Designing a Minibinder against Fas Apoptotic Inhibitory Molecule 1

The target is Fas apoptotic inhibitory molecule 1 from Hypsibioidea, possibly a single domain of it, and the binder is a 63-residue minibinder.

Target sequence: MANKSDNKDKPAKVPGNVDLVAHWDVKLSDGTHKVEFVRTLFAWAIPESTLHRPGRPDIFLQVHGTTSGRRLLKIDGKEFKRKNFMFKLVGTEEFTIGSVPCQISIEAAPNMRYAYKLTIGGQTYERYEETTAKNFKNWNFPSTGNTMYQITLDTQTLEVRVNGKVVETSSDFTDTGSQLSFGLGQDFGASIKIDTTDFHRHGIAATLTVDNHEIPLLSDQ

Starting binder sequence: MSPEEFLRLFRQFRNSDLSREQYLRMFHMLNRFMAENGDQLTPEERQEFRELLEDILRKFRRQ

Every structure and every binding outcome below was computed, not measured, and should be read as a prediction.

Round 1. The first round paired two swaps, H28D and L53V. In the starting design, the first incumbent, binder His28 on helix 2 hydrogen-bonded to the backbone of target Thr196 and packed against target Phe199. Binder Leu53 on helix 3 lay against target Ser171, Asp172 and Phe173. Set against the incumbent, the H28D, L53V variant was predicted to be a much weaker binder of the target, so the starting design stayed in place. The model gave no reliable placement for either new side chain. A likely reason is that Asp28 put a charge beside the apolar ring of Phe199 while Val53 offered less apolar surface than leucine, though the pair cannot be separated here.

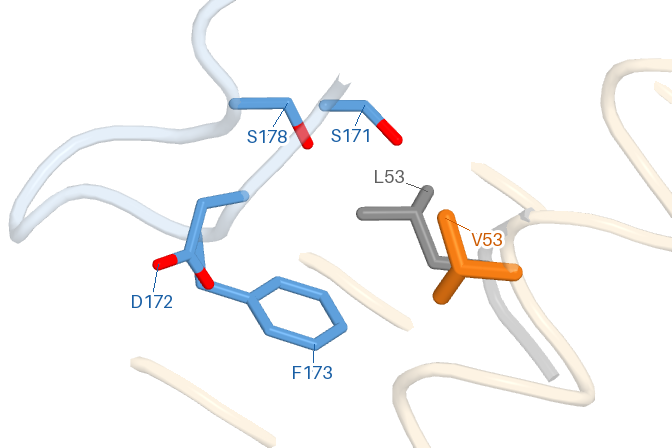
Close-up of L53V, laid onto the earlier design's pose, with the old side chain in gray, the new one in orange and target residues Ser171, Asp172, Phe173 and Ser178 in blue. The close-ups each come from a single predicted structure, whose polar contacts are dashed; only those that persist from model to model count as bonds in the text.

Round 2. The next round made one swap on helix 2, L24F. Binder Leu24 packed against target Phe199, an apolar side chain meeting an aromatic ring. L24F was predicted to weaken affinity for the target severely, and the incumbent was kept. The modelled complex no longer settled into a dependable arrangement, so there are no new contacts to read. Phenylalanine is as apolar as leucine but larger, so the likeliest problem was size: the space beside Phe199 may not have had room for a second ring.

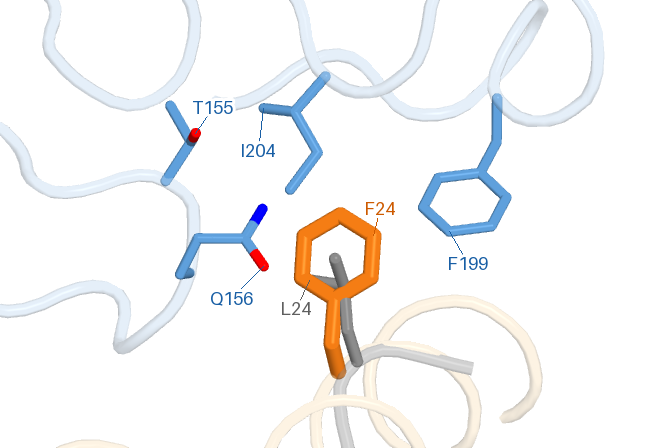
Close-up of L24F, laid onto the earlier design's pose, with target residues Thr155, Gln156, Phe199 and Ile204.

Round 3. This round combined F27L with E54Q. Binder Phe27, on helix 2, packed against target Leu158, Ser178, Ile194 and Thr196. Binder Glu54, on helix 3, hydrogen-bonded to target Ser171, reaching both its side chain and its backbone. The binder bearing F27L and E54Q was predicted to stick to the target worse than the incumbent, which therefore stood. Leu27 kept only the contact with Thr196. Gln54 still hydrogen-bonded to Ser171 and added the backbone of Thr169. Elsewhere, Arg20 gained hydrogen bonds to Gln156 and to the backbone of Thr155, while His28 lost both of its earlier contacts and touched Thr197 instead. Arg50 lost its hydrogen bond to the backbone of Ser171. The smaller leucine probably filled the space around Leu158 and Ile194 less well, but the share owed to each swap is unknown.

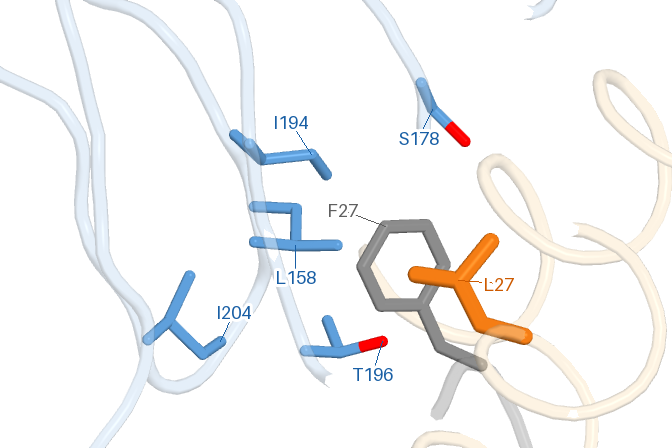
Close-up of F27L, with target residues Leu158, Ser178, Ile194, Thr196 and Ile204.

Round 4. The same two positions were changed again, this time with F27Y and E54D. Phe27 still had its four packing partners, Leu158, Ser178, Ile194 and Thr196, and Glu54 its hydrogen bonds to Ser171. Put simply, F27Y with E54D was predicted to make this binder stick to the target less tightly, and neither swap was carried forward. Yet Tyr27 kept every packing contact of phenylalanine and added a hydrogen bond to Ser178. Asp54 held the Ser171 side chain but gave up the bond to its backbone. The contacts do not clearly explain the loss. The round does show that an extra hydrogen bond in a model need not bring tighter predicted binding.

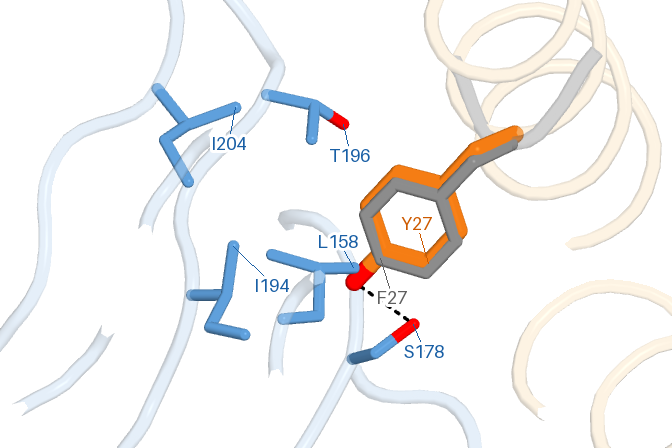
Close-up of F27Y, with target residues Leu158, Ser178, Ile194, Thr196 and Ile204.

Round 5. A single swap, L53G, returned to helix 3. Leu53 lay across target Ser171, Asp172 and Phe173, and glycine has no side chain with which to do the same. Set against the incumbent, the L53G variant was predicted to be a far weaker binder of the target, and the incumbent remained. The model could not place the altered binder with any assurance. The probable cause is the loss of the apolar side chain facing Phe173, perhaps made worse by glycine's tendency to loosen a helix.

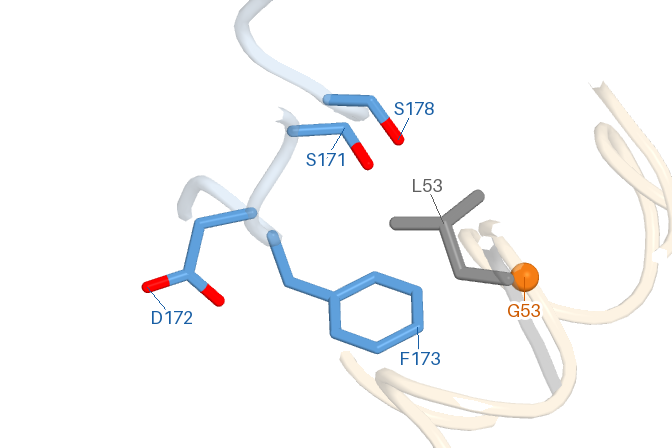
Close-up of L53G, laid onto the earlier design's pose, with target residues Ser171, Asp172, Phe173 and Ser178.

Round 6. Two swaps came together here, L30H on helix 2 and R46Y on helix 3. Binder Leu30 packed against target Phe173, while binder Arg46 made only marginal contact with that same residue. L30H and R46Y were together predicted to weaken affinity for the target greatly, so both were dropped. Again the computed pose was too uncertain to supply new contacts. The more polar histidine was probably a poorer partner for Phe173 than leucine had been, but the effect of Tyr46 cannot be isolated.

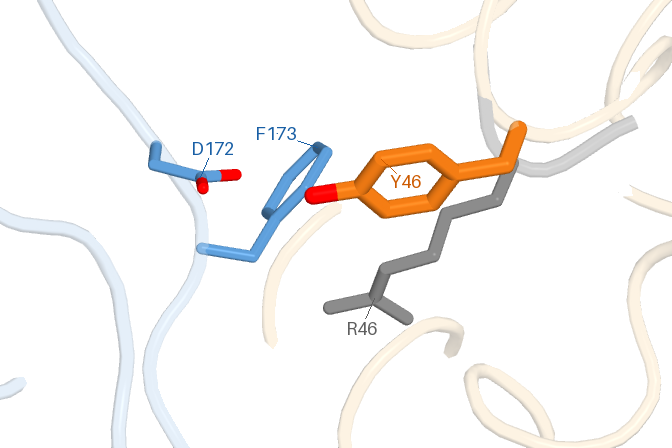
Close-up of R46Y, laid onto the earlier design's pose, with target residues Asp172 and Phe173.

Round 7. F27Y appeared once more, now beside E54I. The incumbent's Phe27 packed against Leu158, Ser178, Ile194 and Thr196, and its Glu54 hydrogen-bonded to the side chain and backbone of Ser171. The binder bearing F27Y and E54I was predicted to stick to the target much worse than the incumbent, which was retained. No trustworthy interface emerged from the model. Isoleucine's side chain cannot hydrogen-bond, so the link to Ser171 was probably lost. That may be why this pair fared worse than F27Y with E54D, which had kept a polar group there.

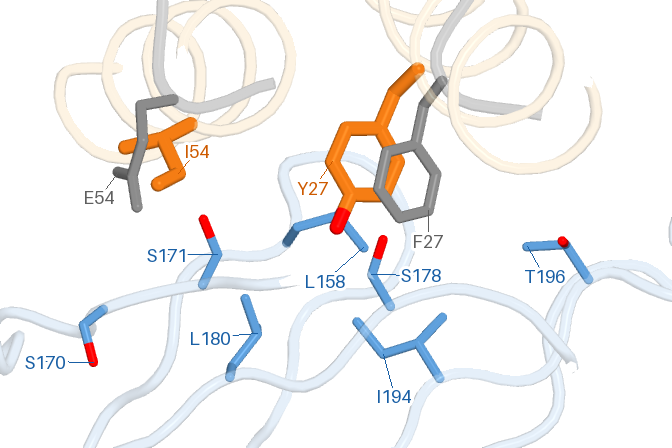
Close-up of F27Y and E54I, laid onto the earlier design's pose, with target residues Leu158, Ser170, Ser171, Ser178, Leu180, Ile194 and Thr196.

Round 8. The swaps were N31E on helix 2 and F60M on helix 3. Binder Asn31 packed against target Gly177 and hydrogen-bonded to Ser178, while binder Phe60 covered Gln156, Thr157 and Leu158. Put simply, N31E with F60M was predicted to make this binder stick to the target far less tightly, and the incumbent held its place. Neither new residue could be positioned with confidence. One plausible reason is that Glu31 brought a negative charge to a spot where a neutral amide had fitted, but F60M may also have contributed.

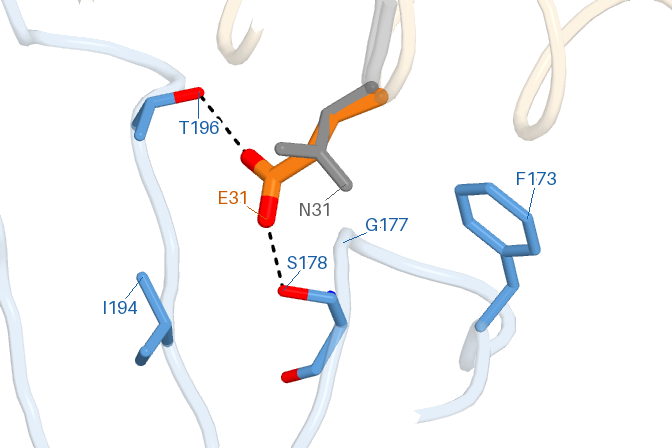
Close-up of N31E, with target residues Phe173, Gly177, Ser178, Ile194 and Thr196.

Round 9. Helix 3 received two swaps, E54N and F60I. Glu54 was hydrogen-bonded to the side chain and backbone of Ser171, and Phe60 packed against Gln156, Thr157 and Leu158. Set against the incumbent, the E54N, F60I variant was predicted to be a stronger binder of the target, so it became the new incumbent and both swaps were carried forward. Asn54 kept the hydrogen bond to the Ser171 side chain, and Ile60 touched only Thr157. On helix 2, Leu24 moved from Phe199 to Leu158, and Phe27 lost Thr196. His28 gave up its hydrogen bond to the backbone of Thr196 and packed against Thr196 and Ile204 as well as Phe199. These contacts do not account for the gain, although each swap did preserve the character of its site, polar at 54 and apolar at 60.

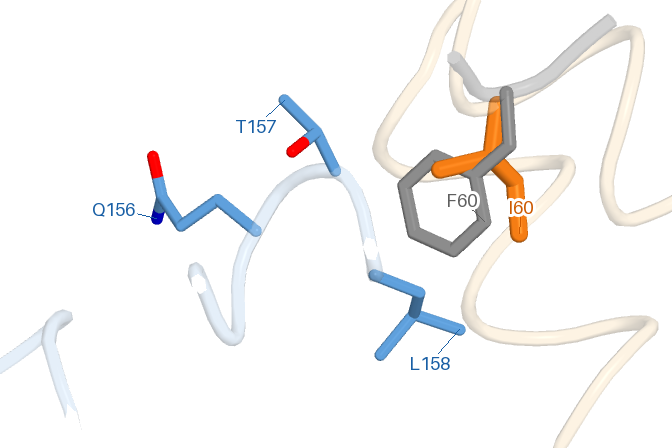
Close-up of F60I, with target residues Gln156, Thr157 and Leu158.

Round 10. On this new background, F27T was tried alone. Phe27 now packed against Leu158, Ser178 and Ile194. F27T was predicted to weaken affinity for the target drastically, and the incumbent was unchanged. The model found no convincing pose. Threonine is much smaller than phenylalanine and partly polar, so it probably left the apolar surface of Leu158 and Ile194 poorly covered. With no companion swap, the large predicted loss belongs to position 27 itself.

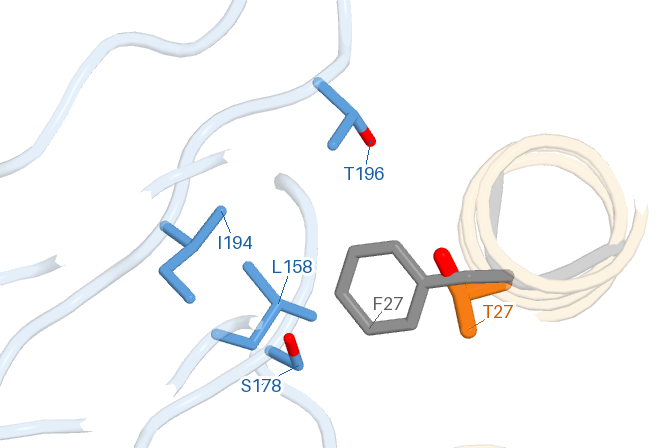
Close-up of F27T, with target residues Leu158, Ser178, Ile194 and Thr196.

Round 11. L30M was another lone swap. Leu30 packed against target Phe173, and methionine is also apolar and of similar size. The binder bearing L30M was predicted to stick to the target worse than the incumbent, so leucine was kept. Met30 still packed against Phe173, and Asn54 even gained a hydrogen bond to the backbone of Ser171. The listed contacts therefore do not explain the result. They show only that touching the same target residue does not make two side chains equivalent.

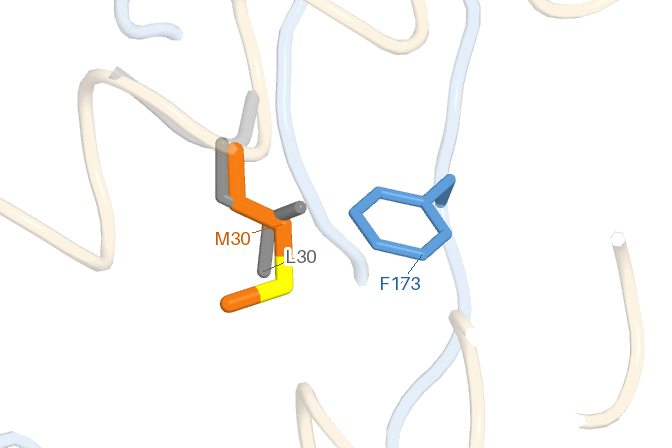
Close-up of L30M, with target residue Phe173.

Round 12. L53A shortened the side chain that packed against Ser171, Asp172 and Phe173. Put simply, L53A was predicted to make this binder stick to the target much less tightly, and it was not adopted. Ala53 reached only Phe173. Asn31 gained contact with Phe173 and Ala35 with Asp175, but Phe27 lost Ile194 and Asn54 lost its hydrogen bond to Ser171. The likely reason is that alanine was too small to cover this patch, which also fits the poor predictions for the variants carrying valine and glycine here.

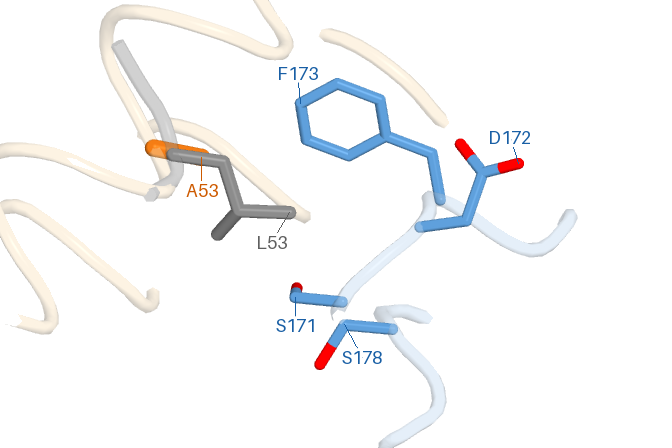
Close-up of L53A, with target residues Ser171, Asp172, Phe173 and Ser178.

Round 13. This round joined N31F to I60L. Asn31 packed against Gly177 and hydrogen-bonded to both the side chain and backbone of Ser178, while Ile60 touched Thr157. Set against the incumbent, the N31F, I60L variant was predicted to be a far weaker binder of the target, and the incumbent survived. Its pose was too doubtful to yield contacts. Phe31 could not replace the amide's hydrogen bonds to Ser178, which is a probable cause, though I60L may have played a part.

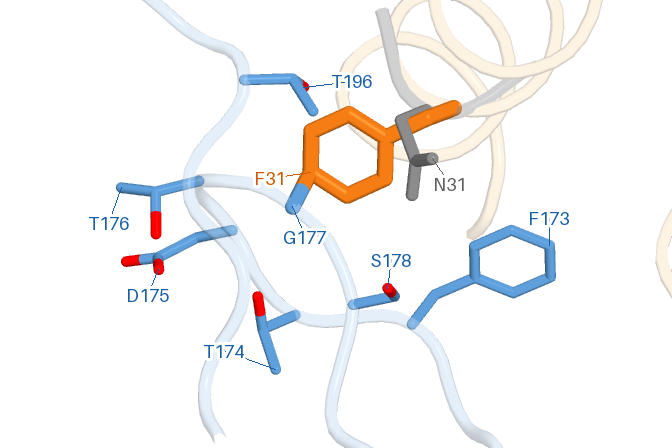
Close-up of N31F, with target residues Phe173, Thr174, Asp175, Thr176, Gly177, Ser178 and Thr196.

Round 14. H28A was made alone. His28 packed against target Thr196, Phe199 and Ile204. H28A was predicted to improve affinity for the target, and the swap was carried forward alongside E54N and F60I. Ala28 itself touched only Phe199. Around it, Leu24 regained Phe199, Phe27 regained Thr196, and Asn31 formed a hydrogen bond to Thr196. A small apolar residue may have let these neighbours sit closer to the target, which is also consistent with the poor showing of the pair that included the charged Asp28.

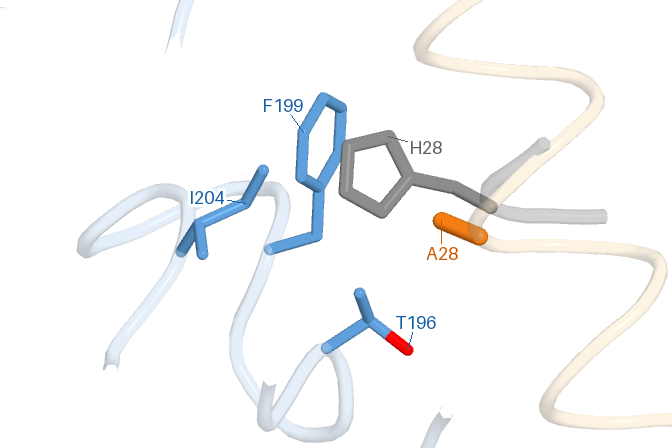
Close-up of H28A, with target residues Thr196, Phe199 and Ile204.

Round 15. R46K exchanged one positively charged residue for another. Arg46 only grazed Asp172 and Phe173. The binder bearing R46K was predicted to stick to the target as well as the incumbent, so arginine was simply retained. Lys46 made no lasting contact with the target. Since the charge was kept and little contact was at stake, a neutral result is unsurprising.

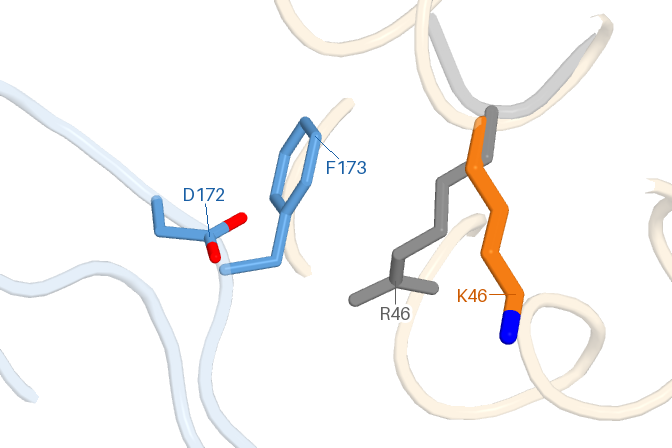
Close-up of R46K, with target residues Asp172 and Phe173.

The best design overall was therefore the incumbent from round 14, which carries H28A, E54N and F60I and was predicted to bind far better than the starting design.

Final binder sequence: MSPEEFLRLFRQFRNSDLSREQYLRMFAMLNRFMAENGDQLTPEERQEFRELLNDILRKIRRQ

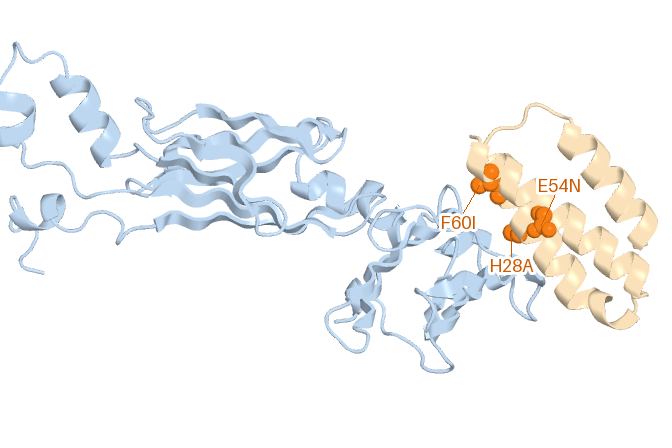
The whole final complex, with the target in pale blue, the binder in pale orange and the side chains that differ from the start as orange spheres.

What this target wants from a binder, as far as these predictions go, is a well-fitted apolar face with a few polar anchors. On helix 2, the predictions favor phenylalanine at position 27, against Leu158, Ser178, Ile194 and Thr196. Threonine alone was predicted to be very costly, and the pairs containing leucine or tyrosine also lost ground. Leucine is favored at position 24, near Phe199, where phenylalanine fared badly, and at position 30, against Phe173, where even methionine was predicted to be weaker. On helix 3, leucine is favored at position 53, over Ser171, Asp172 and Phe173. Alanine and glycine each failed there alone, and valine did so in a pair.

Polar needs are more local. Asparagine at position 31 suits Gly177, Ser178 and Thr196, and both variants that replaced it, with glutamate or phenylalanine, were predicted to be much weaker, though each also changed position 60. At position 54, asparagine hydrogen-bonds to Ser171 and belongs to the favored design, but its benefit was never separated from that of isoleucine at position 60. Arg50, which forms a salt bridge with Asp172, and Arg61, which hydrogen-bonds to Thr169 and the backbone of Leu158, were never varied, so their importance is only suggested by their contacts.

Position 28 favors a small apolar residue beside Phe199, and alanine improved the prediction without help from another swap. Position 46 lies at the margin and tolerates either arginine or lysine. The choices to avoid are shortened side chains at 27 and 53, added bulk at 24, and, more tentatively, a charge at 28 or 31. Finally, contacts alone are an incomplete guide: the favored design gained while some of its swapped residues touched less, and other variants lost while keeping theirs.